# A nanobody against a cyanobacterial oxidoreductase

A phenylalanine in a loop near the start of the target chain marks this binding site, alongside a helix and neighboring strands. The target is an SDR family NAD(P)-dependent oxidoreductase from Oscillatoriophycideae, and the sequence shown may be just one domain of it. The binder is a nanobody of 126 residues.

Target: MSKELFDLTGKVAIVTGAARGLGKAIAQGLANAGASVVIADIDYVEAEATARTIGNALALDVDVTVRAACLQLVNQTLTHYGKLDIMVCNAGVDIIKPAEELAENEWDAILMLT

Starting nanobody: QVQLQESGGGLVAAGGSLRLSCAASGNSFIILIMGWYRQAPGKERELVASILTNGITTYADSVKGRFTISRDNAKNTVYLAMASLKPEDTAVYYCAAMVFDRSEIDSDDVEYEIYWGQGTQVTVSS

This is the structural model for those sequences.
């Protein structure tokens, strides 16, 4: 077993902008803690490579400036994992919320930051 | 760099209460998870409680219902309210945090780091 410090087993997270940089590091940290992680990025090729590196992850492409794409990202996550617990909005805002607390207007605020 | 500073430990009678605090300080950091570990003499360090930035908490079975973890994100501080203390809760309590360096946001090599406090002794007398 790995030397995991924290335990997020059974939690599902989306990290936007997660193909590289800080978003990738956050996704890795959540996955190392046992979470299942969606690597959400407009660059699907790099998101898929990052997901393979992390291991417990799924890559999905998304243009966070498009509201319909963001809703589809959530729906695809729910279809694949059955739940969504954590949303990390890496595009200039460090909002981490339970999915059940993410109101439609907060989702619109995420779209405005891109 | 990030530094974690614990406070609030001490000697308390069985059935009593203590409140531990752990404040994170430094520049340009994001703390995703904070939590408390403890290590009693001759035992392995064990996770007591953790809290995610969004308020999701975990607890060891041995402390459920007696301990409450909370977090003040504006102060980068985590608290452990310990009630109904028992002699078996005697240990050094360590704060731990999963930390990301915000100043390296565009680096492909950025990774999280785990920071530990120095520990604070909690002693519960029977």

All structures and binding outcomes here come from computation, and none has been measured. Numbering runs sequentially along each chain, without an antibody scheme. Each round makes replacements in the best design so far and is compared with it.

## CDR1 and the target's phenylalanine

Round 1. What does I30L do in CDR1, where the isoleucine only grazes target L22 and D94?

Prediction: The design ranks about the same, and the starting nanobody stays. The leucine grazes target L22 and I95, the pose shifts, and binder I105 loses its backbone hydrogen bond to target L22. One marginal contact seems to have been traded for another.

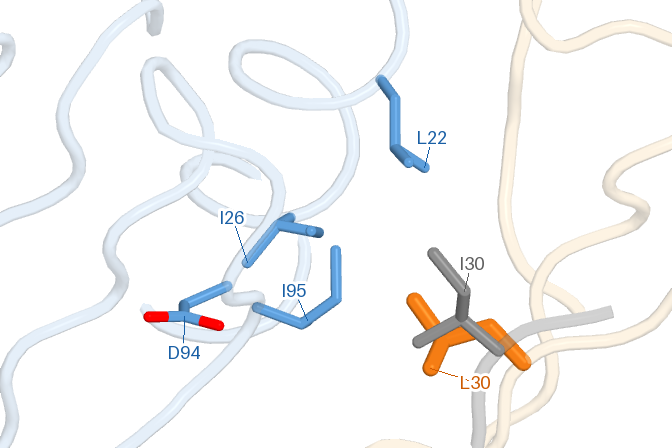
I30L near target L22, I26, D94 and I95, with the old side chain gray, the new one orange and target residues blue. Each close-up shows one of several predicted models, with close polar atoms joined by dashes; the text follows the consensus of the predictions, so the two can differ.

Round 2. Binder I33 rests against the target's phenylalanine, F6. How does I33M fare?

Prediction: The modelled interface is no better or worse, so nothing is kept. Methionine holds F6 and reaches target L8, but other contacts vanish, including that of binder S50 with F6. A flexible hydrophobic chain appears acceptable here.

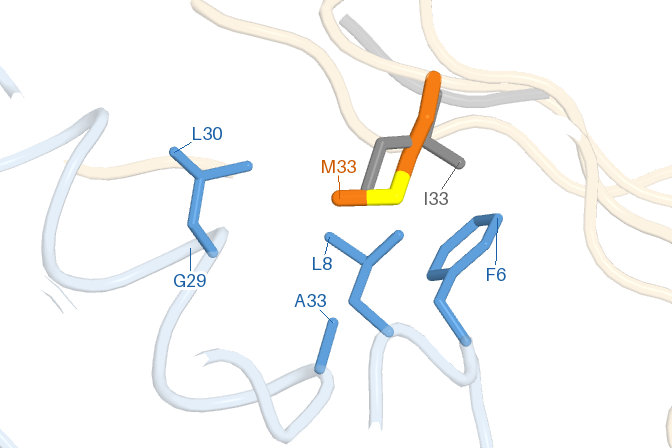
I33M near target F6, L8 and A33, with the old binder laid onto the new pose.

Round 3. What follows from I33T together with L52Y, changing the contact with target F6 and a CDR2 leucine that lies against target L8 and I86?

Prediction: The design ranks far lower and is dropped. No reliable binding arrangement emerges. A small polar threonine and a bulky tyrosine may both fit this hydrophobic patch poorly, but their effects cannot be separated.

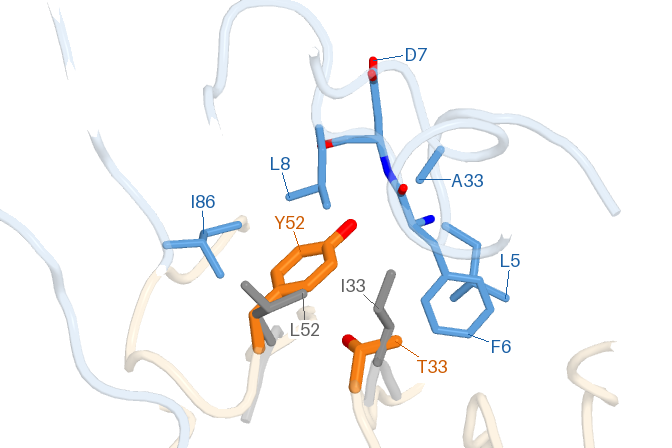
I33T and L52Y near target L5, F6, L8 and I86.

## CDR2 and the surrounding contacts

Round 4. Binder I56 lies against target D85, T58 brushes target D7, and Y112 covers target G29 and N32, hydrogen bonding to the latter. What about I56V, T58I and Y112F together?

Prediction: Predicted affinity decreases, and all three are discarded. I58 gains target L8, but V56 has no consistent partner. F112 keeps its packing but lacks the hydroxyl that bonded to N32. Either loss could be responsible.

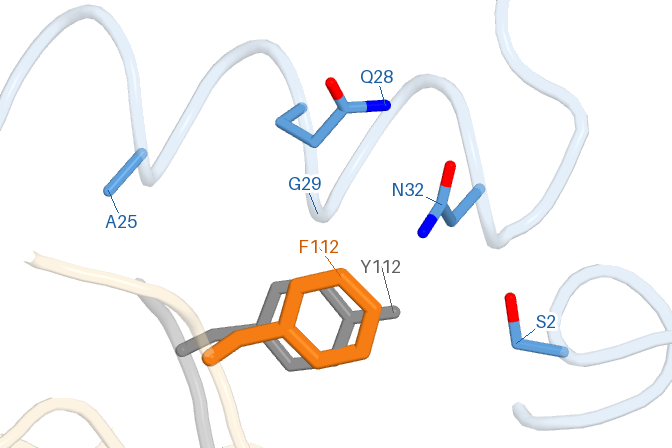
Y112F near target A25, Q28, G29 and N32.

Round 5. Binder S50 sits against target F6. How does the much larger side chain of S50Y do?

Prediction: The ranking holds level, and serine stays. Tyrosine contacts target F6 and D7 and hydrogen bonds to the D7 backbone. There seems to be room for a ring, though the extra contacts bring no evident benefit.

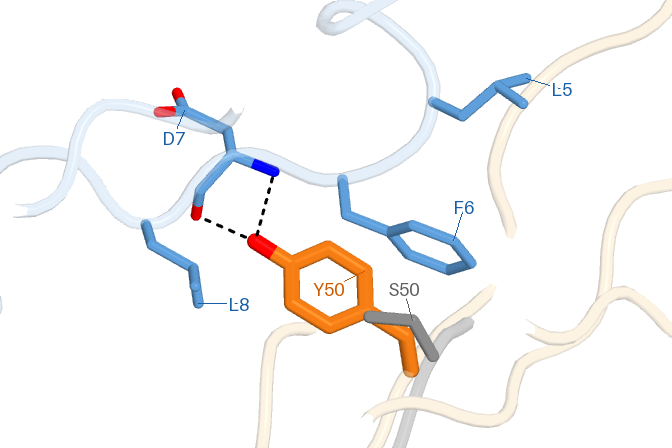
S50Y beside target L5, F6, D7 and L8.

Round 6. What happens with I56K and S107N, where the isoleucine touches target D85 and the CDR3 serine skims target G21?

Prediction: The pair is predicted to diminish binding and is set aside. Both positions keep their partners, but K56 forms no salt bridge with D85, and binder V110 loses target A25. Nearby target K11 and K97 might disfavor another positive charge, although neither replacement is tested alone.

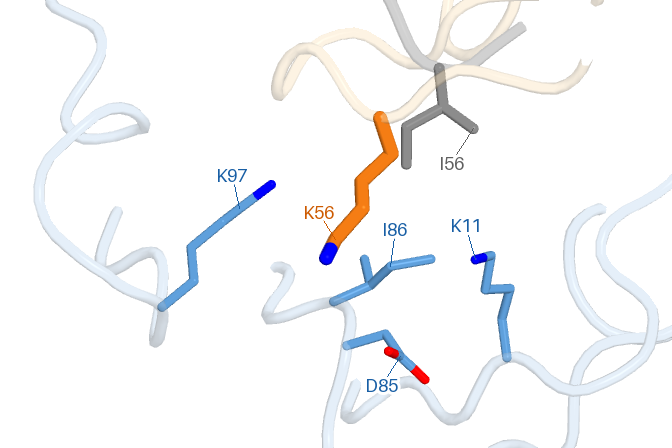
I56K among target K11, D85, I86 and K97.

Round 7. How does I33Y fare, putting an aromatic ring where isoleucine meets target F6?

Prediction: The modelled interface deteriorates, so isoleucine remains. The nanobody cannot be placed with confidence. Since methionine is tolerated, the rigid bulk or the hydroxyl of tyrosine is a plausible cause.

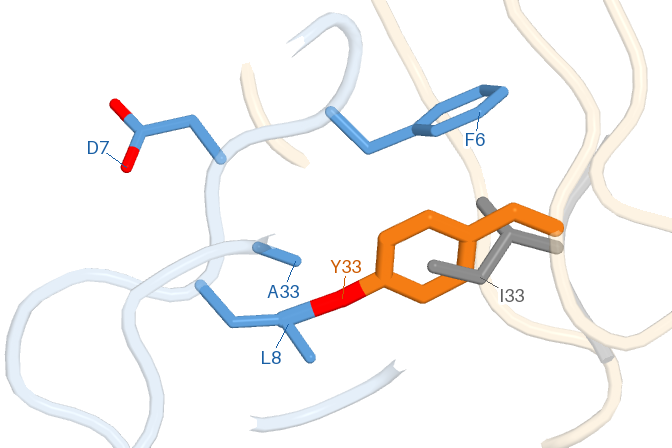
I33Y near target F6, D7, L8 and A33.

## CDR3 along the helix

Round 8. Binder S107 makes only glancing contact with target G21. What does S107A change?

Prediction: Predicted affinity is essentially unchanged, and the replacement is not adopted. Alanine makes the same faint contact, suggesting that the serine hydroxyl contributes little.

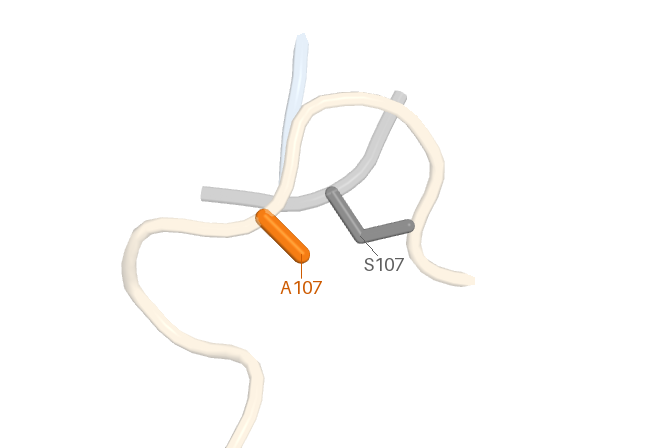
S107A, with no target residue close enough to be drawn.

Round 9. Binder F100 lies across L22, A25 and I26 of the target helix. What comes of F100V?

Prediction: It ranks alongside the best design so far, which stays. Valine keeps the same helix partners. Binder Y112 gains target Q28, while binder L32 loses target L30 and binder I105 loses its backbone hydrogen bond. In this design the ring seems dispensable as long as the helix patch remains covered.

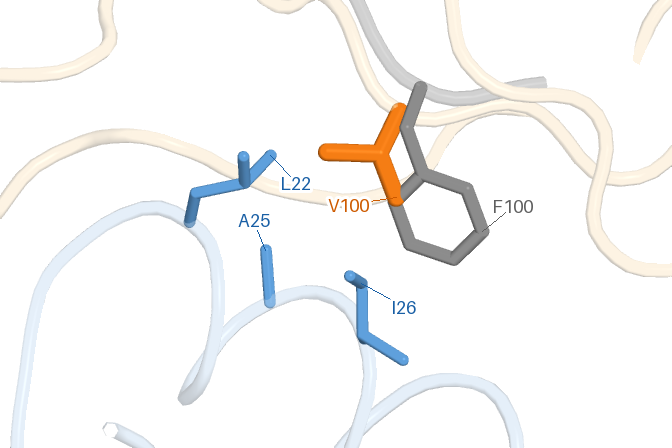
F100V against target L22, A25 and I26.

## The CDR2 turn and the core of the site

Round 10. In CDR2, N54 presses against target P98. What is the effect of N54G, which removes the side chain?

Prediction: The modelled interface improves, and this becomes the best design so far. Glycine only brushes target I96, K97 and P98, while binder I56 takes over the P98 contact and binder V110 loses target A25. Glycine's backbone freedom may let the turn settle more comfortably.

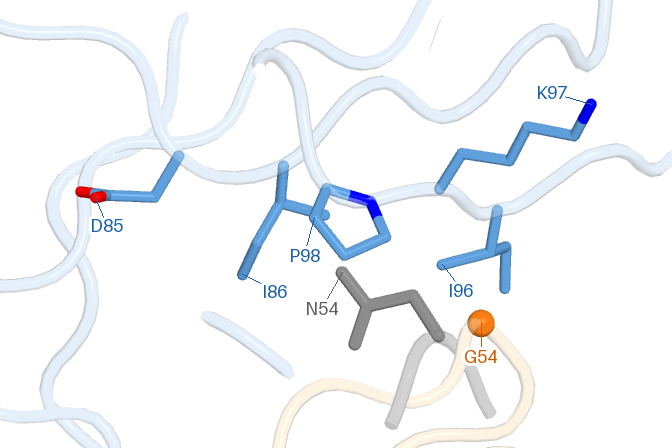
N54G near target D85, I86, I96, K97 and P98.

Round 11. Next door, binder T53 scarcely reaches target I96. How does T53S compare?

Prediction: The ranking hardly moves, and threonine stays. Serine touches I96 just as lightly, so the lost methyl group probably does little.

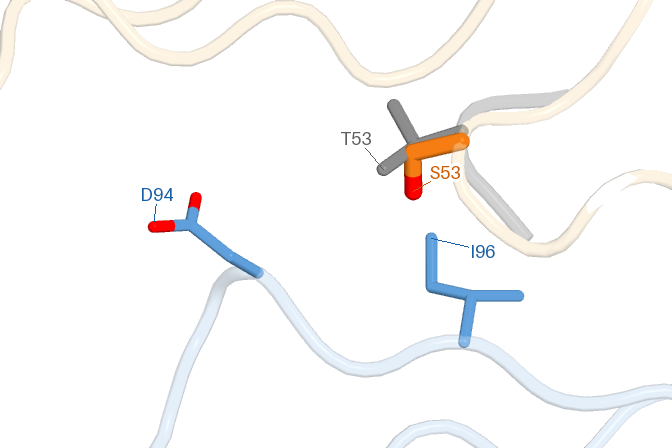
T53S near target D94 and I96.

Round 12. Binder M34, in CDR1, grazes target F6. What does the polar replacement M34N do?

Prediction: The modelled interface holds steady, and methionine is retained. Asparagine also grazes F6. Binder I114 gains F6, and binder L52 trades target L8 for I96. Position 34 appears peripheral to the contact.

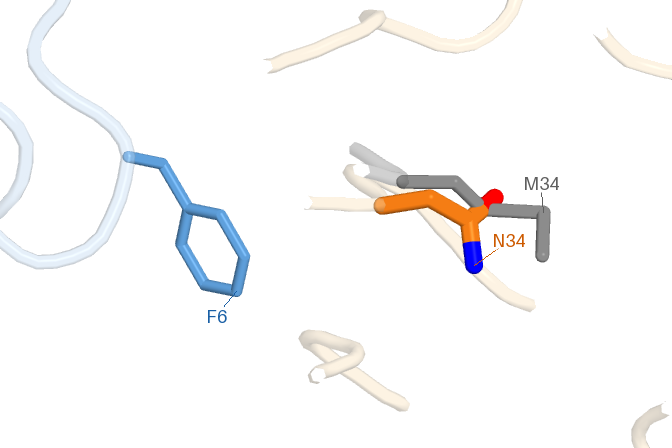
M34N near target F6.

Round 13. What happens when I33V shortens the side chain resting on target F6?

Prediction: The design ranks lower and is not kept. Valine touches both target L5 and F6, so the contacts alone do not explain the decline. With methionine tolerated and tyrosine disfavored, the position seems to need a nonaromatic hydrophobic chain longer than valine.

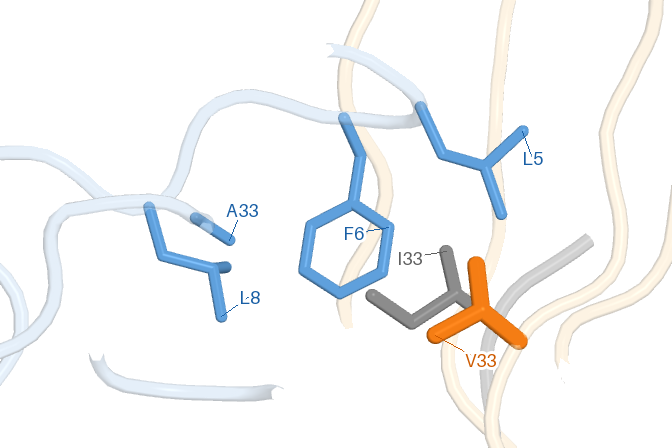
I33V near target L5, F6, L8 and A33.

## The edges of the interface

Round 14. Binder T53 skims target I96, S107 skims target G21, and binder D108 skims target R20 and G21. What do T53V, S107R and D108E do together?

Prediction: They are predicted to boost binding, and all three join the best design so far. V53 now packs against target I96, which suits a methyl group in place of a hydroxyl. R107 and E108 still touch only lightly, though glutamate's longer reach might suit positively charged R20. No single replacement can take the credit.

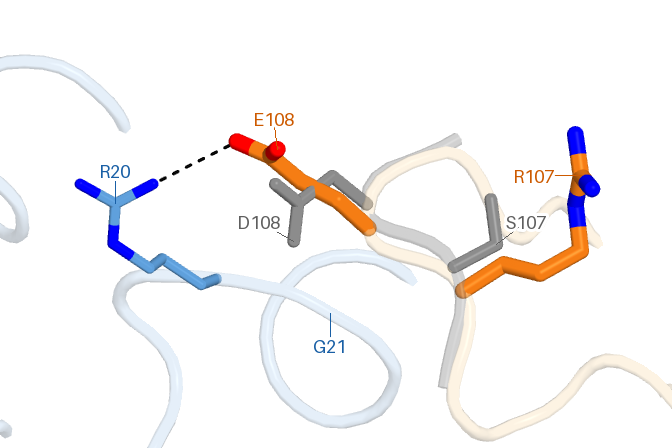
S107R and D108E near target R20 and G21.

## CDR3 and CDR1 facing the hydrophobic surface

Round 15. Binder M98 bridges target F6 and G29, while F100 covers target L22, A25 and I26. How do M98W and F100E fare together?

Prediction: Predicted affinity decreases sharply, and the pair is discarded. No dependable complex is found. Tryptophan may crowd the space between loop and helix, and glutamate would put a charge on a hydrophobic patch. Either could be enough.

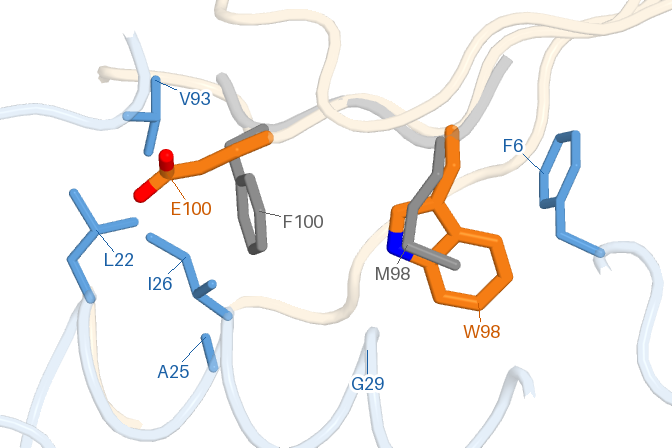
M98W and F100E near target F6, L22, A25, I26 and G29, with the variant laid onto the earlier design's pose.

Round 16. Binder I30 now rests on target V93, and E111 in CDR3 has no lasting target contact. What follows from I30L with E111R?

Prediction: The design ranks higher and becomes the best design so far. The new leucine packs on target I26, while R111 still has no regular partner. Binder I56 returns from target P98 to D85, and V53 loses target I96. I30L alone was neutral in round 1, so the gain may reflect the altered surroundings, the charge reversal, or both.

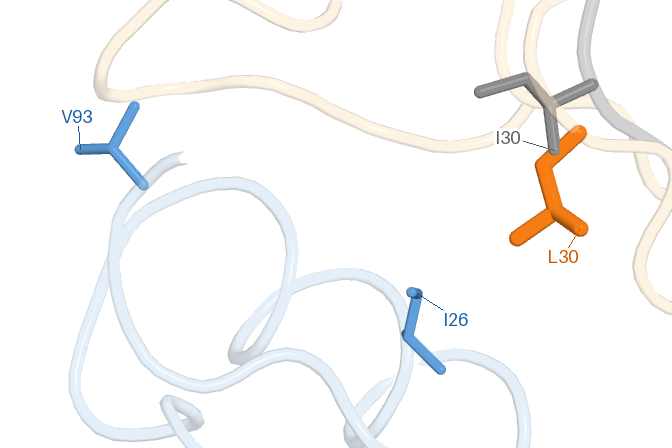
I30L near target I26 and V93.

Round 17. Binder S28, in CDR1, makes no consistent contact with the target. What does S28I do?

Prediction: Predicted affinity increases, and I28 is carried into the best design so far. Isoleucine has no stable target partner either, but binder L30 gains target M112 and V53 gains target I110. The effect is probably indirect, perhaps through the way CDR1 sits.

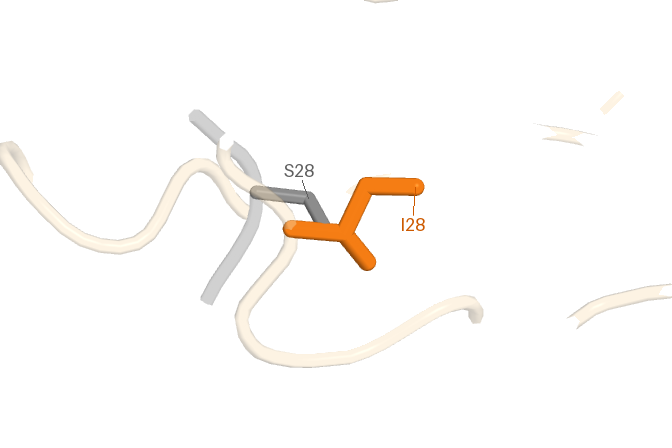
S28I, with no target residue close enough to be drawn.

Round 18. Binder A96 touches target F6, M98 spans target F6 and G29, and Y112 lies on G29 while hydrogen bonding to target N32. What comes of A96Y, M98T and Y112T?

Prediction: The modelled interface deteriorates greatly, and none is kept. Y96 packs on target L5 and hydrogen bonds to its backbone, but T98 merely brushes L5 and T112 loses its hold on the target. The pose shifts, and binder L30 and L32 both leave target I26. The short threonines probably cannot hold the helix, though Y96 may also displace the nanobody.

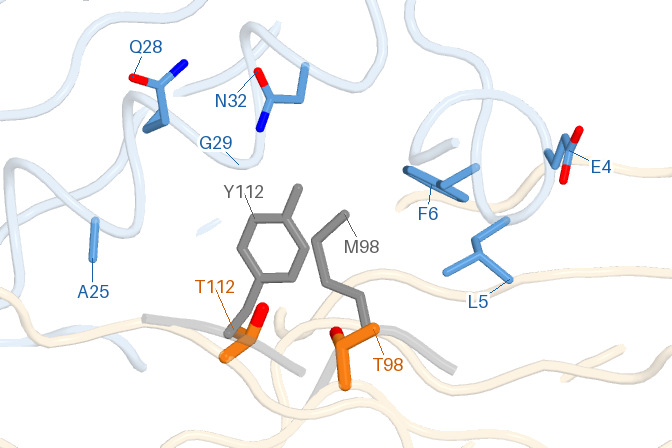
M98T and Y112T near target L5, F6, G29 and N32.

Round 19. What does F100L do to the residue covering target L22, A25 and I26?

Prediction: The design ranks far lower, so phenylalanine stays. Leucine retains only I26. Binder L30 loses target I26 and M112, and V53 loses target I110. Valine was tolerated in an earlier design, so size alone is no explanation. Coverage of the whole patch, which may depend on shape and surroundings, seems to matter more.

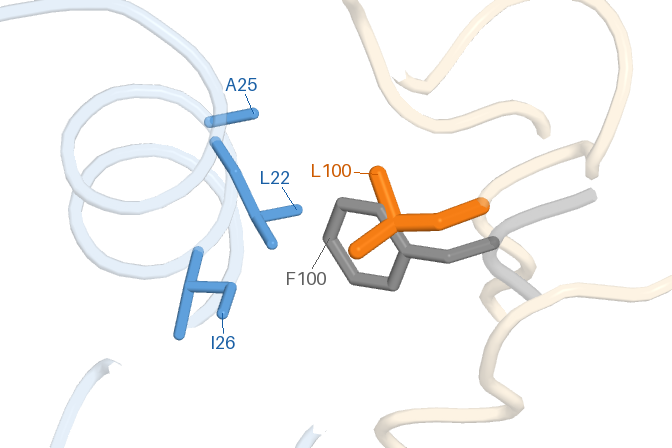
F100L beside target L22, A25 and I26.

## The resulting nanobody

The best design overall comes from round 17 and carries S28I, I30L, T53V, N54G, S107R, D108E and E111R. It ranks far above the start, and its interface is predicted with confidence.

Final nanobody: QVQLQESGGGLVAAGGSLRLSCAASGNIFLILIMGWYRQAPGKERELVASILVGGITTYADSVKGRFTISRDNAKNTVYLAMASLKPEDTAVYYCAAMVFDRSEIDREDVRYEIYWGQGTQVTVSS

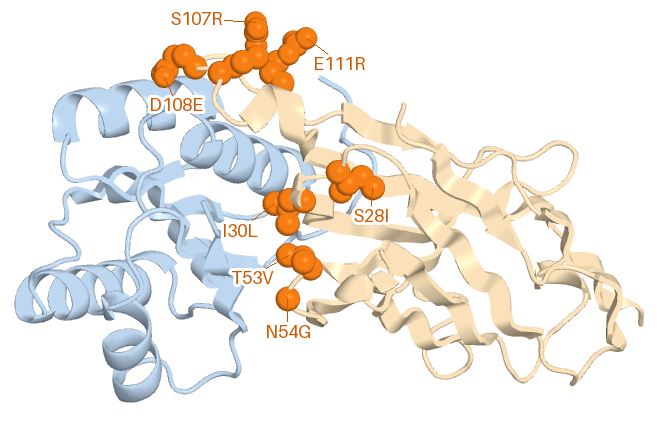
The final complex, with the target pale blue, the binder pale orange and side chains that differ from the start as orange spheres.

## What this target wants from a binder

The predictions favor a mostly hydrophobic grip on both loop and helix. Target F6 is surrounded by binder I33, L47, S50, A96 and M98, with isoleucine or methionine preferred at position 33. Target L5 meets binder Y37, I114 and W116, and binder Y37 and T58 hydrogen bond to the loop's backbone.

On the helix, the models favor a hydrophobic residue at binder position 100 that covers target L22, A25 and I26, as phenylalanine does. Binder F29, L30 and L32 extend that surface, and Y112 supplies a ring against target G29 and a hydrogen bond to target N32. In CDR2, glycine is favored at 54, with aliphatic L52, V53 and I56 facing the target strands around I86 and I110.

The predictions argue against valine or tyrosine at binder position 33 and leucine at 100. Less certainly, since they were tried only in combinations, they also disfavor threonine at 33, tyrosine at 52 or 96, valine or lysine at 56, glutamate at 100, and replacing M98 or Y112. Extra contacts alone do not ensure a higher rank, and positions that scarcely touch the target, such as 28 and 54, can still improve the modelled interface.